Designing a nanobody against an Hpt domain

How does a binder grip a helical surface where acidic side chains lie among leucines and a methionine? Covering the greasy groups is favorable, but pulling water away from the neighboring charges has a cost. That is the problem posed by this site on an Hpt domain-containing protein from a Calditrichota bacterium.

Target sequence: MEIQSILDREELFERLDNDYELLQELIEMFLEDYPSLVSEIESAVASKNSENLKIAAHTLKGSVGNFCAQGAFDAAFVLEQCGSKNDFSQIDVQLVQLRREMEQVETALKALAEEL

Starting nanobody (VHH): EVQLLESGGGLVQAGDSLRLSCAASGRSPSFAANGWFRQAPGKEREFVAAILRSGRYTYYADSVKGRFTISRDNAKNTVYLQMNSLKPEDTAIYYCAAIKYPNLEGIGSPGSYDYWGQGTQVTVSS

Here is the predicted structure of the unmutated complex.
Amino acid sequence: MEIQSILDREELFERLDNDYELLQELIEMFLEDYPSLVSEIESAVASKNSENLKIAAHTLKGSVGNFCAQGAFDAAFVLEQCGSKNDFSQIDVQLVQLRREMEQVETALKALAEEL
Amino acid sequence: EVQLLESGGGLVQAGDSLRLSCAASGRSPSFAANGWFRQAPGKEREFVAAILRSGRYTYYADSVKGRFTISRDNAKNTVYLQMNSLKPEDTAIYYCAAIKYPNLEGIGSPGSYDYWGQGTQVTVSS
Repeated sequence: MEIQSILDREELFERLDNDYELLQELIEMFLEDYPSLVSEIESAVASKNSENLKIAAHTLKGSVGNFCAQGAFDAAFVLEQCGSKNDFSQIDVQLVQLRREMEQVETALKALAEEL
Repeated sequence: EVQLLESGGGLVQAGDSLRLSCAASGRSPSFAANGWFRQAPGKEREFVAAILRSGRYTYYADSVKGRFTISRDNAKNTVYLQMNSLKPEDTAIYYCAAIKYPNLEGIGSPGSYDYWGQGTQVTVSS
């Protein structure tokens, strides 16, 4: 059953063939790494560096995609598009949305790691 | 800037072994994954092997499984590819590569790798 949540847990476990040790390693790496990646996005926005924004957002999109976190994936994709189009007109709104999604993903991943 | 440097290539006979090394220099971050790719003349670059940050998870192309072993020494910031039972078909330039942040869907895809070495030639004569 695919009930919408922060993480699509059924898809996530199926994708990892129920390798819970691998999942724990991925969670640990993500929690360690993602703050730096968000900071790279924020720095690219502050300097209006469209190429760096595209690259950093693309990377975050892939990282959250590992966890089937659709909301965060979509928020990162929107920022990637902002970079690709050199369009900073709505960037503050999109950053707020990204931060909200990342907070939710962090909370969900910590809870999941505790269950494992 | 992060720089990756391969070493250990050379000319060997079929059946021999070689060990490639990939050292990271500069202010490199802790990579999520390291990989080896190879490119034979006139062919596309192909995946050989990858290893995750902890060293516990490894991935291999079918053509090298059982013959090649990827490993890492985090204290030396170095990744190795042990190549045993070499065949003429293994002749190629071997590239080490690294992924900064984890993305397992692309572990076998060159486009997923952020950093690349210059390559080292491996030639296996019959």

All structures and outcomes here are computed rather than measured. Numbering runs sequentially along each chain, not by an antibody scheme. Swapped residues belong to the binder, whose binding loops are called CDRs, and the residues they touch belong to the target. Each design is made from, and compared with, the best design so far.

1. Q: In CDR3, K100 and E105 form salt bridges with target E40 and R15, respectively, while Y101 lies against D33, L37 and T59 and hydrogen-bonds to E40. Do K100Q, Y101D and E105F leave binding increased, decreased or unchanged?

A: Greatly decreased, the prediction says. F105 rests on target R15 and N66, but the salt bridges vanish and D101 keeps only T59. Removing a positive charge and adding a negative one near target acids probably hurts.

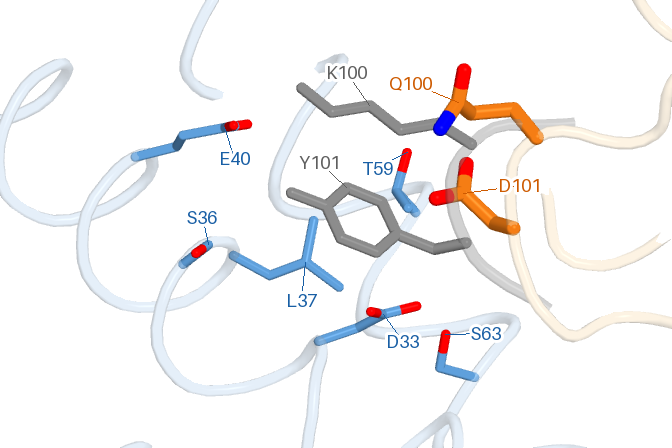
Y101D and K100Q are shown near target D33, L37, E40 and T59, with old side chains gray, new ones orange and target residues blue. The close-ups each come from a single predicted structure, whose polar contacts are dashed; the text counts only contacts that most of the models share.

2. Q: Y101F removes the hydroxyl from the tyrosine that bonds to target E40. Is this swap neutral for binding?

A: Yes, it is predicted to be about neutral, and is not kept. F101 still covers target D33, L37 and T59, so the hydrogen bond seems dispensable.

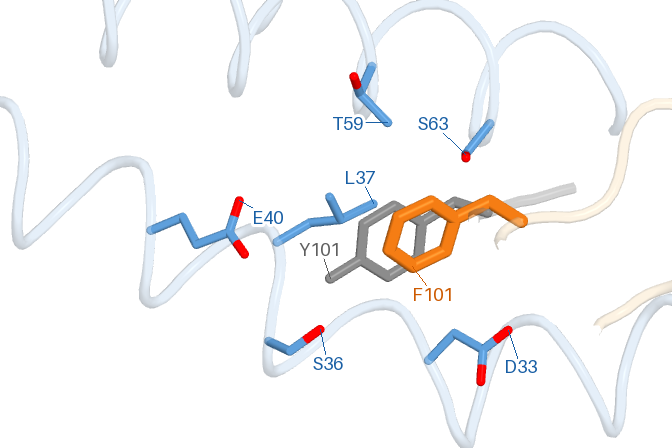
Y101F is shown with target D33, L37, E40 and T59.

3. Q: In CDR2, R53 touches target M29 and pairs with E32 and D33, and S54 hydrogen-bonds to E25; K100 pairs with E40. Is a design with R53I, S54G and K100R likely to gain or lose affinity?

A: Likely to lose a great deal. R100 keeps target E40 and adds S36, but I53 holds only M29, and G54 bonds through its backbone alone. The lost polar contacts in CDR2 are a plausible cause.

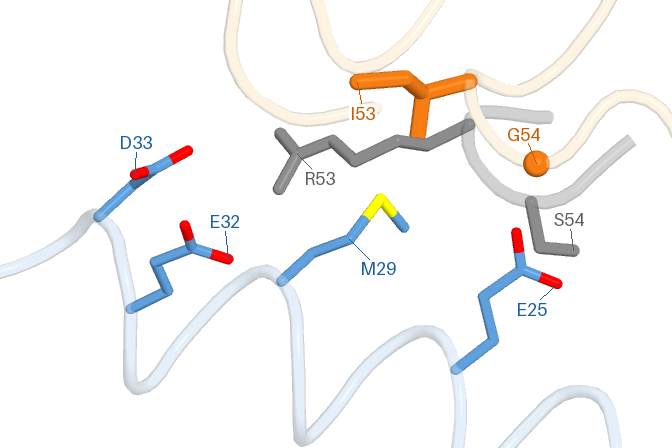
R53I and S54G are shown with target E25, M29, E32 and D33.

4. Q: Y59 in CDR2 only grazes target L22. Is Y59F likely to make the binder stickier?

A: Yes, it is predicted to be stickier, and is carried forward. F59 has no lasting partner, and backbone hydrogen bonds involving binder S54, Y57 and L104 disappear, so the contacts do not explain the gain.

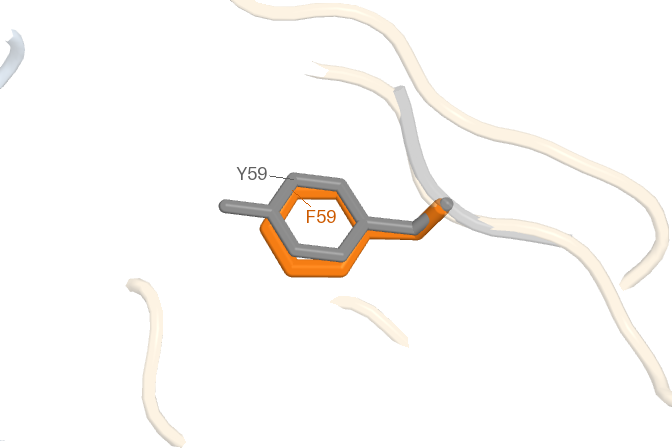
Y59F is shown with the old binder laid onto the new pose and no target residue close enough to draw.

5. Q: R53 pairs with target E32 and D33. Y57 bonds to D19 and lies along E21, L22 and E25, while P102 touches L26 and M29 and bonds to N66. What's the binding verdict on R53Y, Y57L and P102S?

A: Unfavorable: much weaker predicted binding. The binder cannot be placed reliably, so its new contacts are unknown.

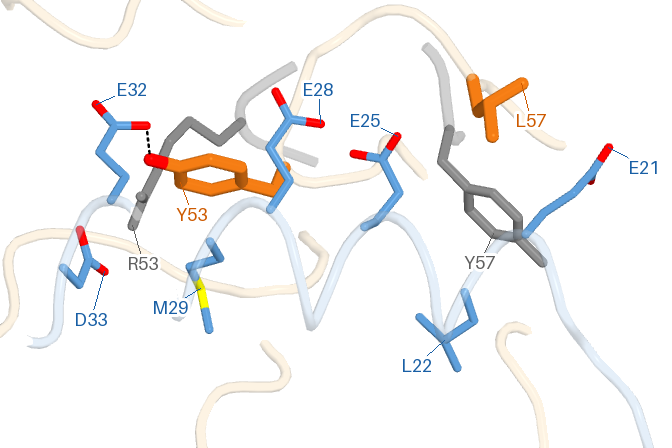
R53Y and Y57L are shown with target L22, E25, M29, E32 and D33.

6. Q: A32 in CDR1 brushes target M29, S54 bonds to E25, and Y57 covers the patch around L22. How would you classify the effect of A32K, S54D and Y57M on binding?

A: Sharply decreased in the model, with no trustworthy pose. Repulsion between binder D54 and target E25 is one possible contributor.

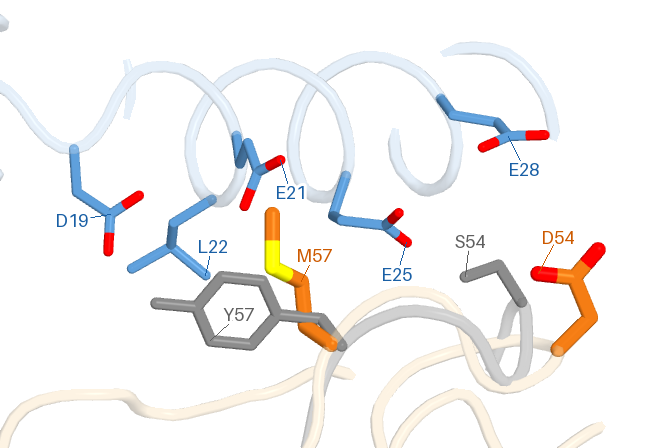
Y57M and S54D are laid onto the earlier design's pose, near target D19, E21, L22 and E25.

7. Q: R53K, S54R and Y57H alter the residues facing target E32 and D33, E25, and the L22 patch, respectively. Is the combination neutral?

A: No, it is predicted to be very detrimental. K53 keeps the salt bridges, R54 pairs with target E28 and E32, and H57 bonds to L22 and E25 but leaves D19. Binder R56 loses target E25, and P102 loses M29. This mixed exchange does not readily explain so large a drop.

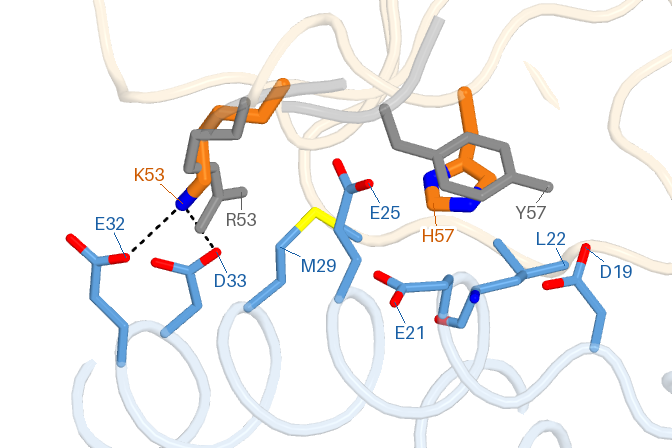
Y57H and R53K are shown with target D19, L22, E25, E32 and D33.

8. Q: P102 in CDR3 sits against target L26 and M29, its backbone bonded to N66. Is P102A likely to gain or lose affinity?

A: Likely neither; predicted affinity holds, and proline stays for now. A102 gives up the packing but keeps the bond, and binder Y101 regains its bond to target E40. The backbone may matter more here than the ring.

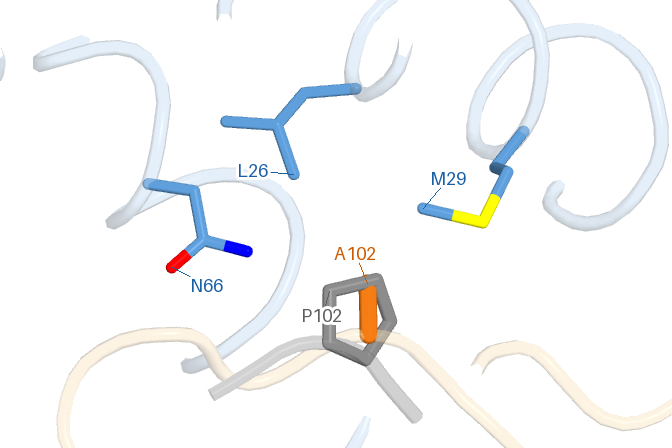
P102A is shown with target L26, M29 and N66.

9. Q: Y57 bonds to target D19, P102 touches L26, M29 and N66, and S112 in CDR3 has no regular partner. Are Y57F, P102A and S112E likely to make the binder stickier?

A: Yes, stickier by prediction, and all are kept. F57 leaves target D19 but still covers E21, L22 and E25. The A102 backbone bonds to S63 and N66, and E112 skims H58. Binder S54 and L104 recover backbone bonds, suggesting better overall seating.

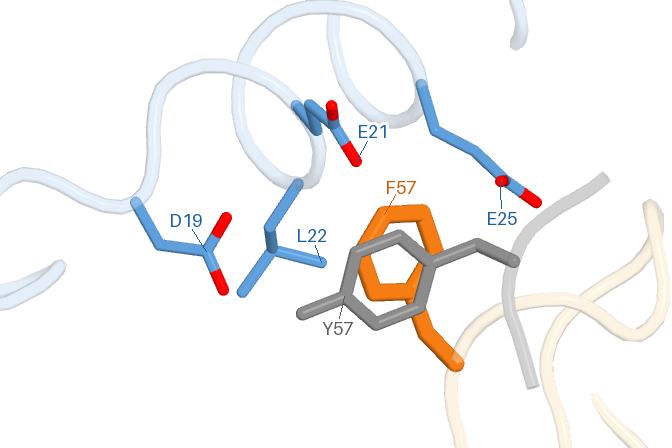
Y57F is shown with target D19, E21, L22 and E25.

10. Q: L52 in CDR2 lightly touches target L22, E25 and M29, S54 bonds to E25, and N103 in CDR3 brushes G62 and N66. What's the verdict on L52I, S54T and N103E?

A: Unfavorable: far weaker modelled binding. I52 meets target M29, E103 meets G62, and T54 keeps a bond to E25 but loses the backbone one. Branching near the CDR2 backbone, or extra negative charge, may be responsible.

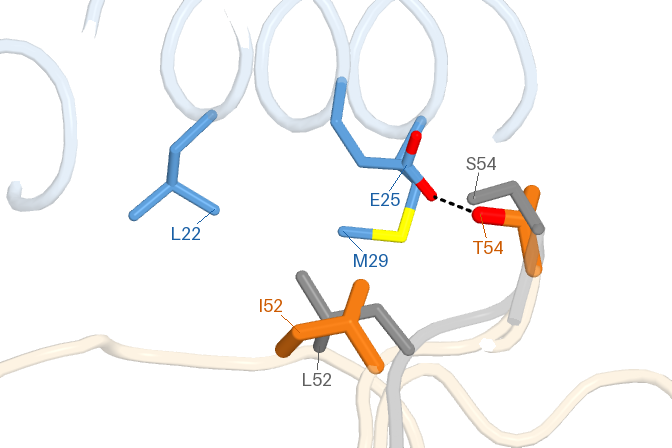
L52I and S54T are shown with target L22, E25 and M29.

11. Q: L52 grazes target M29, R53 pairs with E32 and D33, and F57 covers E21, L22 and E25. Do L52G, R53H and F57D increase binding, decrease it or leave it unchanged?

A: Predicted binding decreases steeply, and no dependable pose emerges. Aspartate probably suits the glutamates flanking target L22 poorly, and mostly neutral histidine is unlikely to replace arginine's charge.

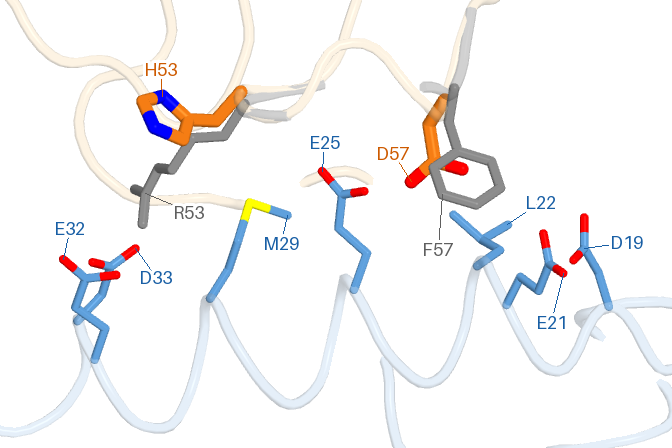
R53H and F57D are laid onto the earlier design's pose, near target E21, L22, E25, E32 and D33.

12. Q: R53 pairs with target E32 and D33, R56 in CDR2 pairs with E21, and E112 just reaches H58. Are R53K, R56S and E112I neutral together?

A: No, they are computed to be highly detrimental. K53 touches target M29 and bonds to E25 through its backbone, but forms no salt bridge, while S56 and I112 lack stable partners. Weaker charge pairing is the likely cost.

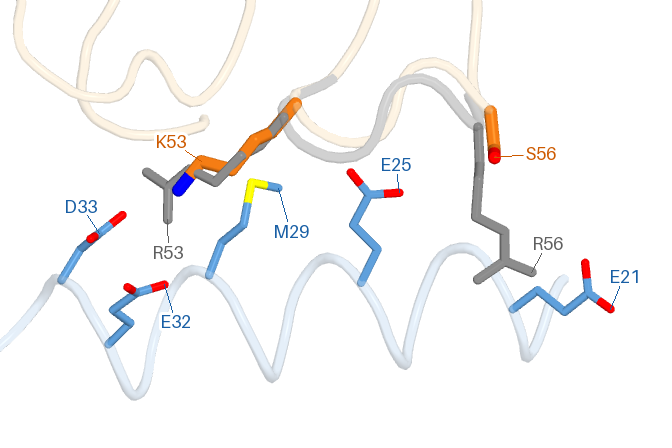
R53K and R56S are shown with target E21, E25, M29, E32 and D33.

13. Q: S30 in CDR1 has no steady partner, K100 pairs with target E40, and the A102 backbone bonds to S63 and N66. Would you expect S30N, K100R and A102L to gain or lose affinity?

A: A gain is expected, and this becomes the best design so far. N30 bonds to target E32, R100 pairs with D33 instead of E40, and L102 keeps the backbone bonds. The new polar contacts may help, though no swap is isolated.

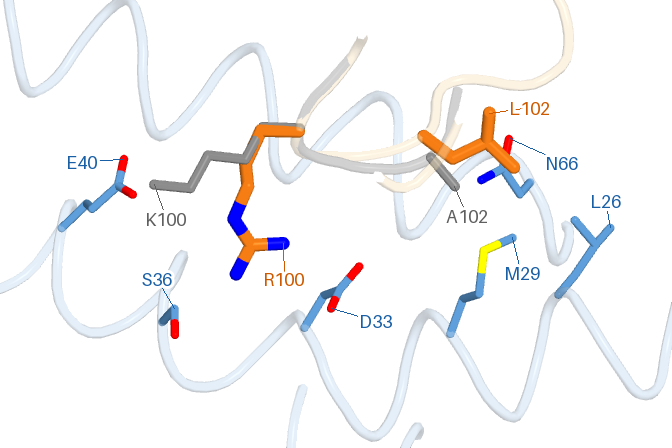
A102L and K100R are shown with target L26, M29, D33, E40 and N66.

14. Q: L52 skims the target around L26 and M29, R53 pairs with E32 and D33, and N103 rests on G62. Are L52W, R53L and N103S likely to make the binder stickier?

A: No, it is predicted to be far less sticky, with no reliable placement. Tryptophan may crowd the interface, and leucine cannot form salt bridges.

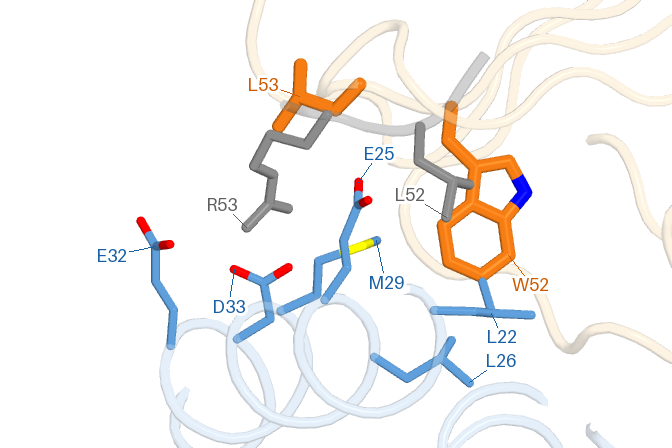
L52W and R53L are shown with target L22, L26, M29, E32 and D33.

15. Q: I99 in CDR3 makes no lasting contact, Y101 covers target D33, L37 and T59 and bonds to E40, and L102 bonds to S63 and N66. What's the verdict on I99M, Y101H and L102A?

A: Favorable: stronger predicted binding, and all are carried forward. M99 remains unengaged, H101 keeps target D33, L37 and T59, and A102 keeps N66. Binder E112 now presses against target H58 and hydrogen-bonds to it, which may contribute.

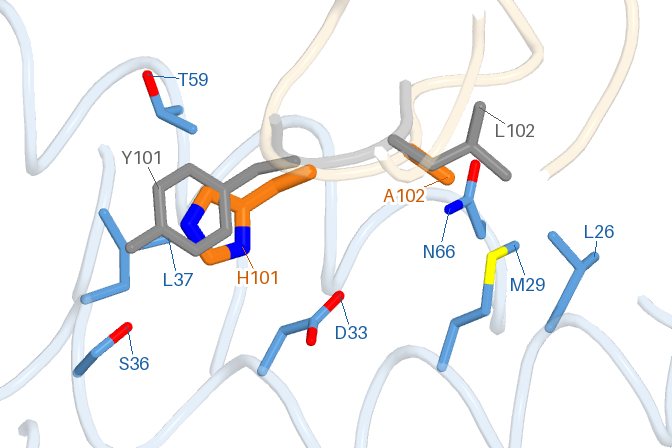
Y101H and L102A are shown with target D33, L37, T59 and N66.

16. Q: N30 now only brushes target E32, N103 rests on G62, and L104 touches L26 and bonds through its backbone to N66. How would you classify binding after N30Y, N103L and L104R?

A: Greatly decreased, as modelled. Y30 finds no partner, the L103 backbone bonds to target N66, and R104 moves to T59 and G62. Losing the greasy contact with target L26 plausibly hurts.

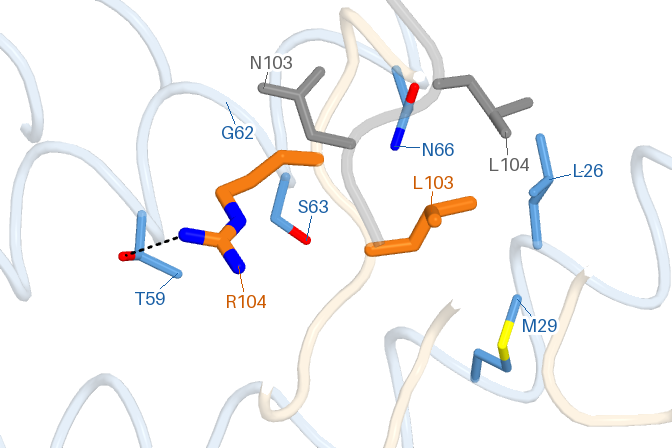
L104R and N103L are shown near target L26, T59, G62 and N66, with the old binder laid onto the new pose.

17. Q: E105 now makes only glancing contact with target R15 and N66. Is E105M a neutral swap?

A: Yes, roughly neutral in the prediction, and it is not adopted. M105 merely grazes target N66, suggesting that this position contributes little here.

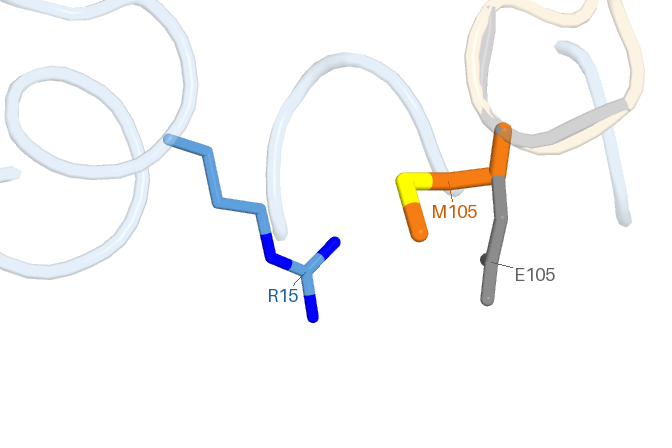
E105M is shown with target R15.

18. Q: R56 brushes target E25, F57 covers E21, L22 and E25, and R100 now pairs with E40. Is a design with R56Q, F57G and R100K likely to gain or lose affinity?

A: It is expected to lose heavily. Q56 stays marginal and K100 keeps the salt bridge, but G57 offers only a backbone bond to target E25. The missing ring is the likeliest cause, though it is not tested alone.

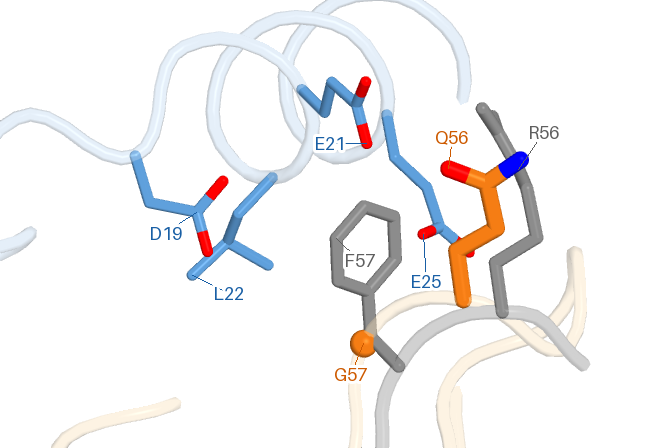
F57G and R56Q are shown with target D19, E21, L22 and E25.

The best overall is design 15, which differs from the start by S30N, Y57F, Y59F, I99M, K100R, Y101H, P102A and S112E. It is predicted to bind far better than the starting nanobody, with a confidently modelled interface.

Final sequence: EVQLLESGGGLVQAGDSLRLSCAASGRSPNFAANGWFRQAPGKEREFVAAILRSGRFTFYADSVKGRFTISRDNAKNTVYLQMNSLKPEDTAIYYCAAMRHANLEGIGSPGEYDYWGQGTQVTVSS

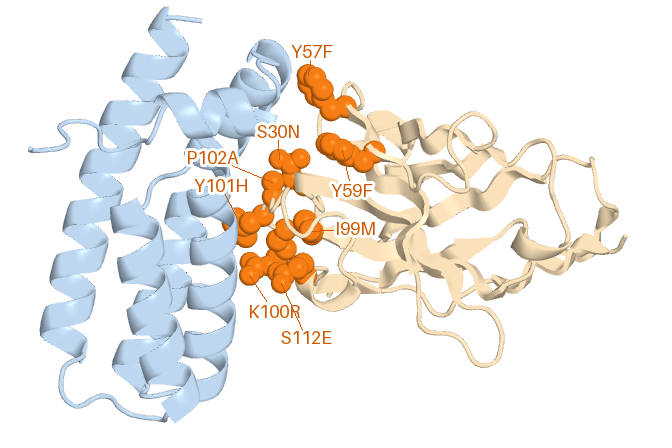
The final complex is shown with the target pale blue, the binder pale orange and side chains that differ from the start as orange spheres.

What does this target want? In CDR2, the predictions favor arginine at 53 for target M29, E32 and D33, a small hydrogen-bonding serine at 54 for E25, and a phenyl ring at 57 over L22. Phenylalanine at 59 also helps, for reasons the contacts do not reveal.

In CDR3, they favor a positive side chain at 100 near target E40, a ring at 101 against L37 and T59, leucine at 104 against L26, and glutamate at 112 beside H58. Position 102 bonds to target N66 through its backbone and accepts proline, alanine or leucine. The tyrosine hydroxyls at 57 and 101 appear unnecessary.

Most swaps come in groups, so blame is tentative. Still, the predictions argue against replacing binder R53, even with lysine, removing the ring at 57, putting a charge at 104, or placing acids at 54, 57 or 101, where they would face the target's own.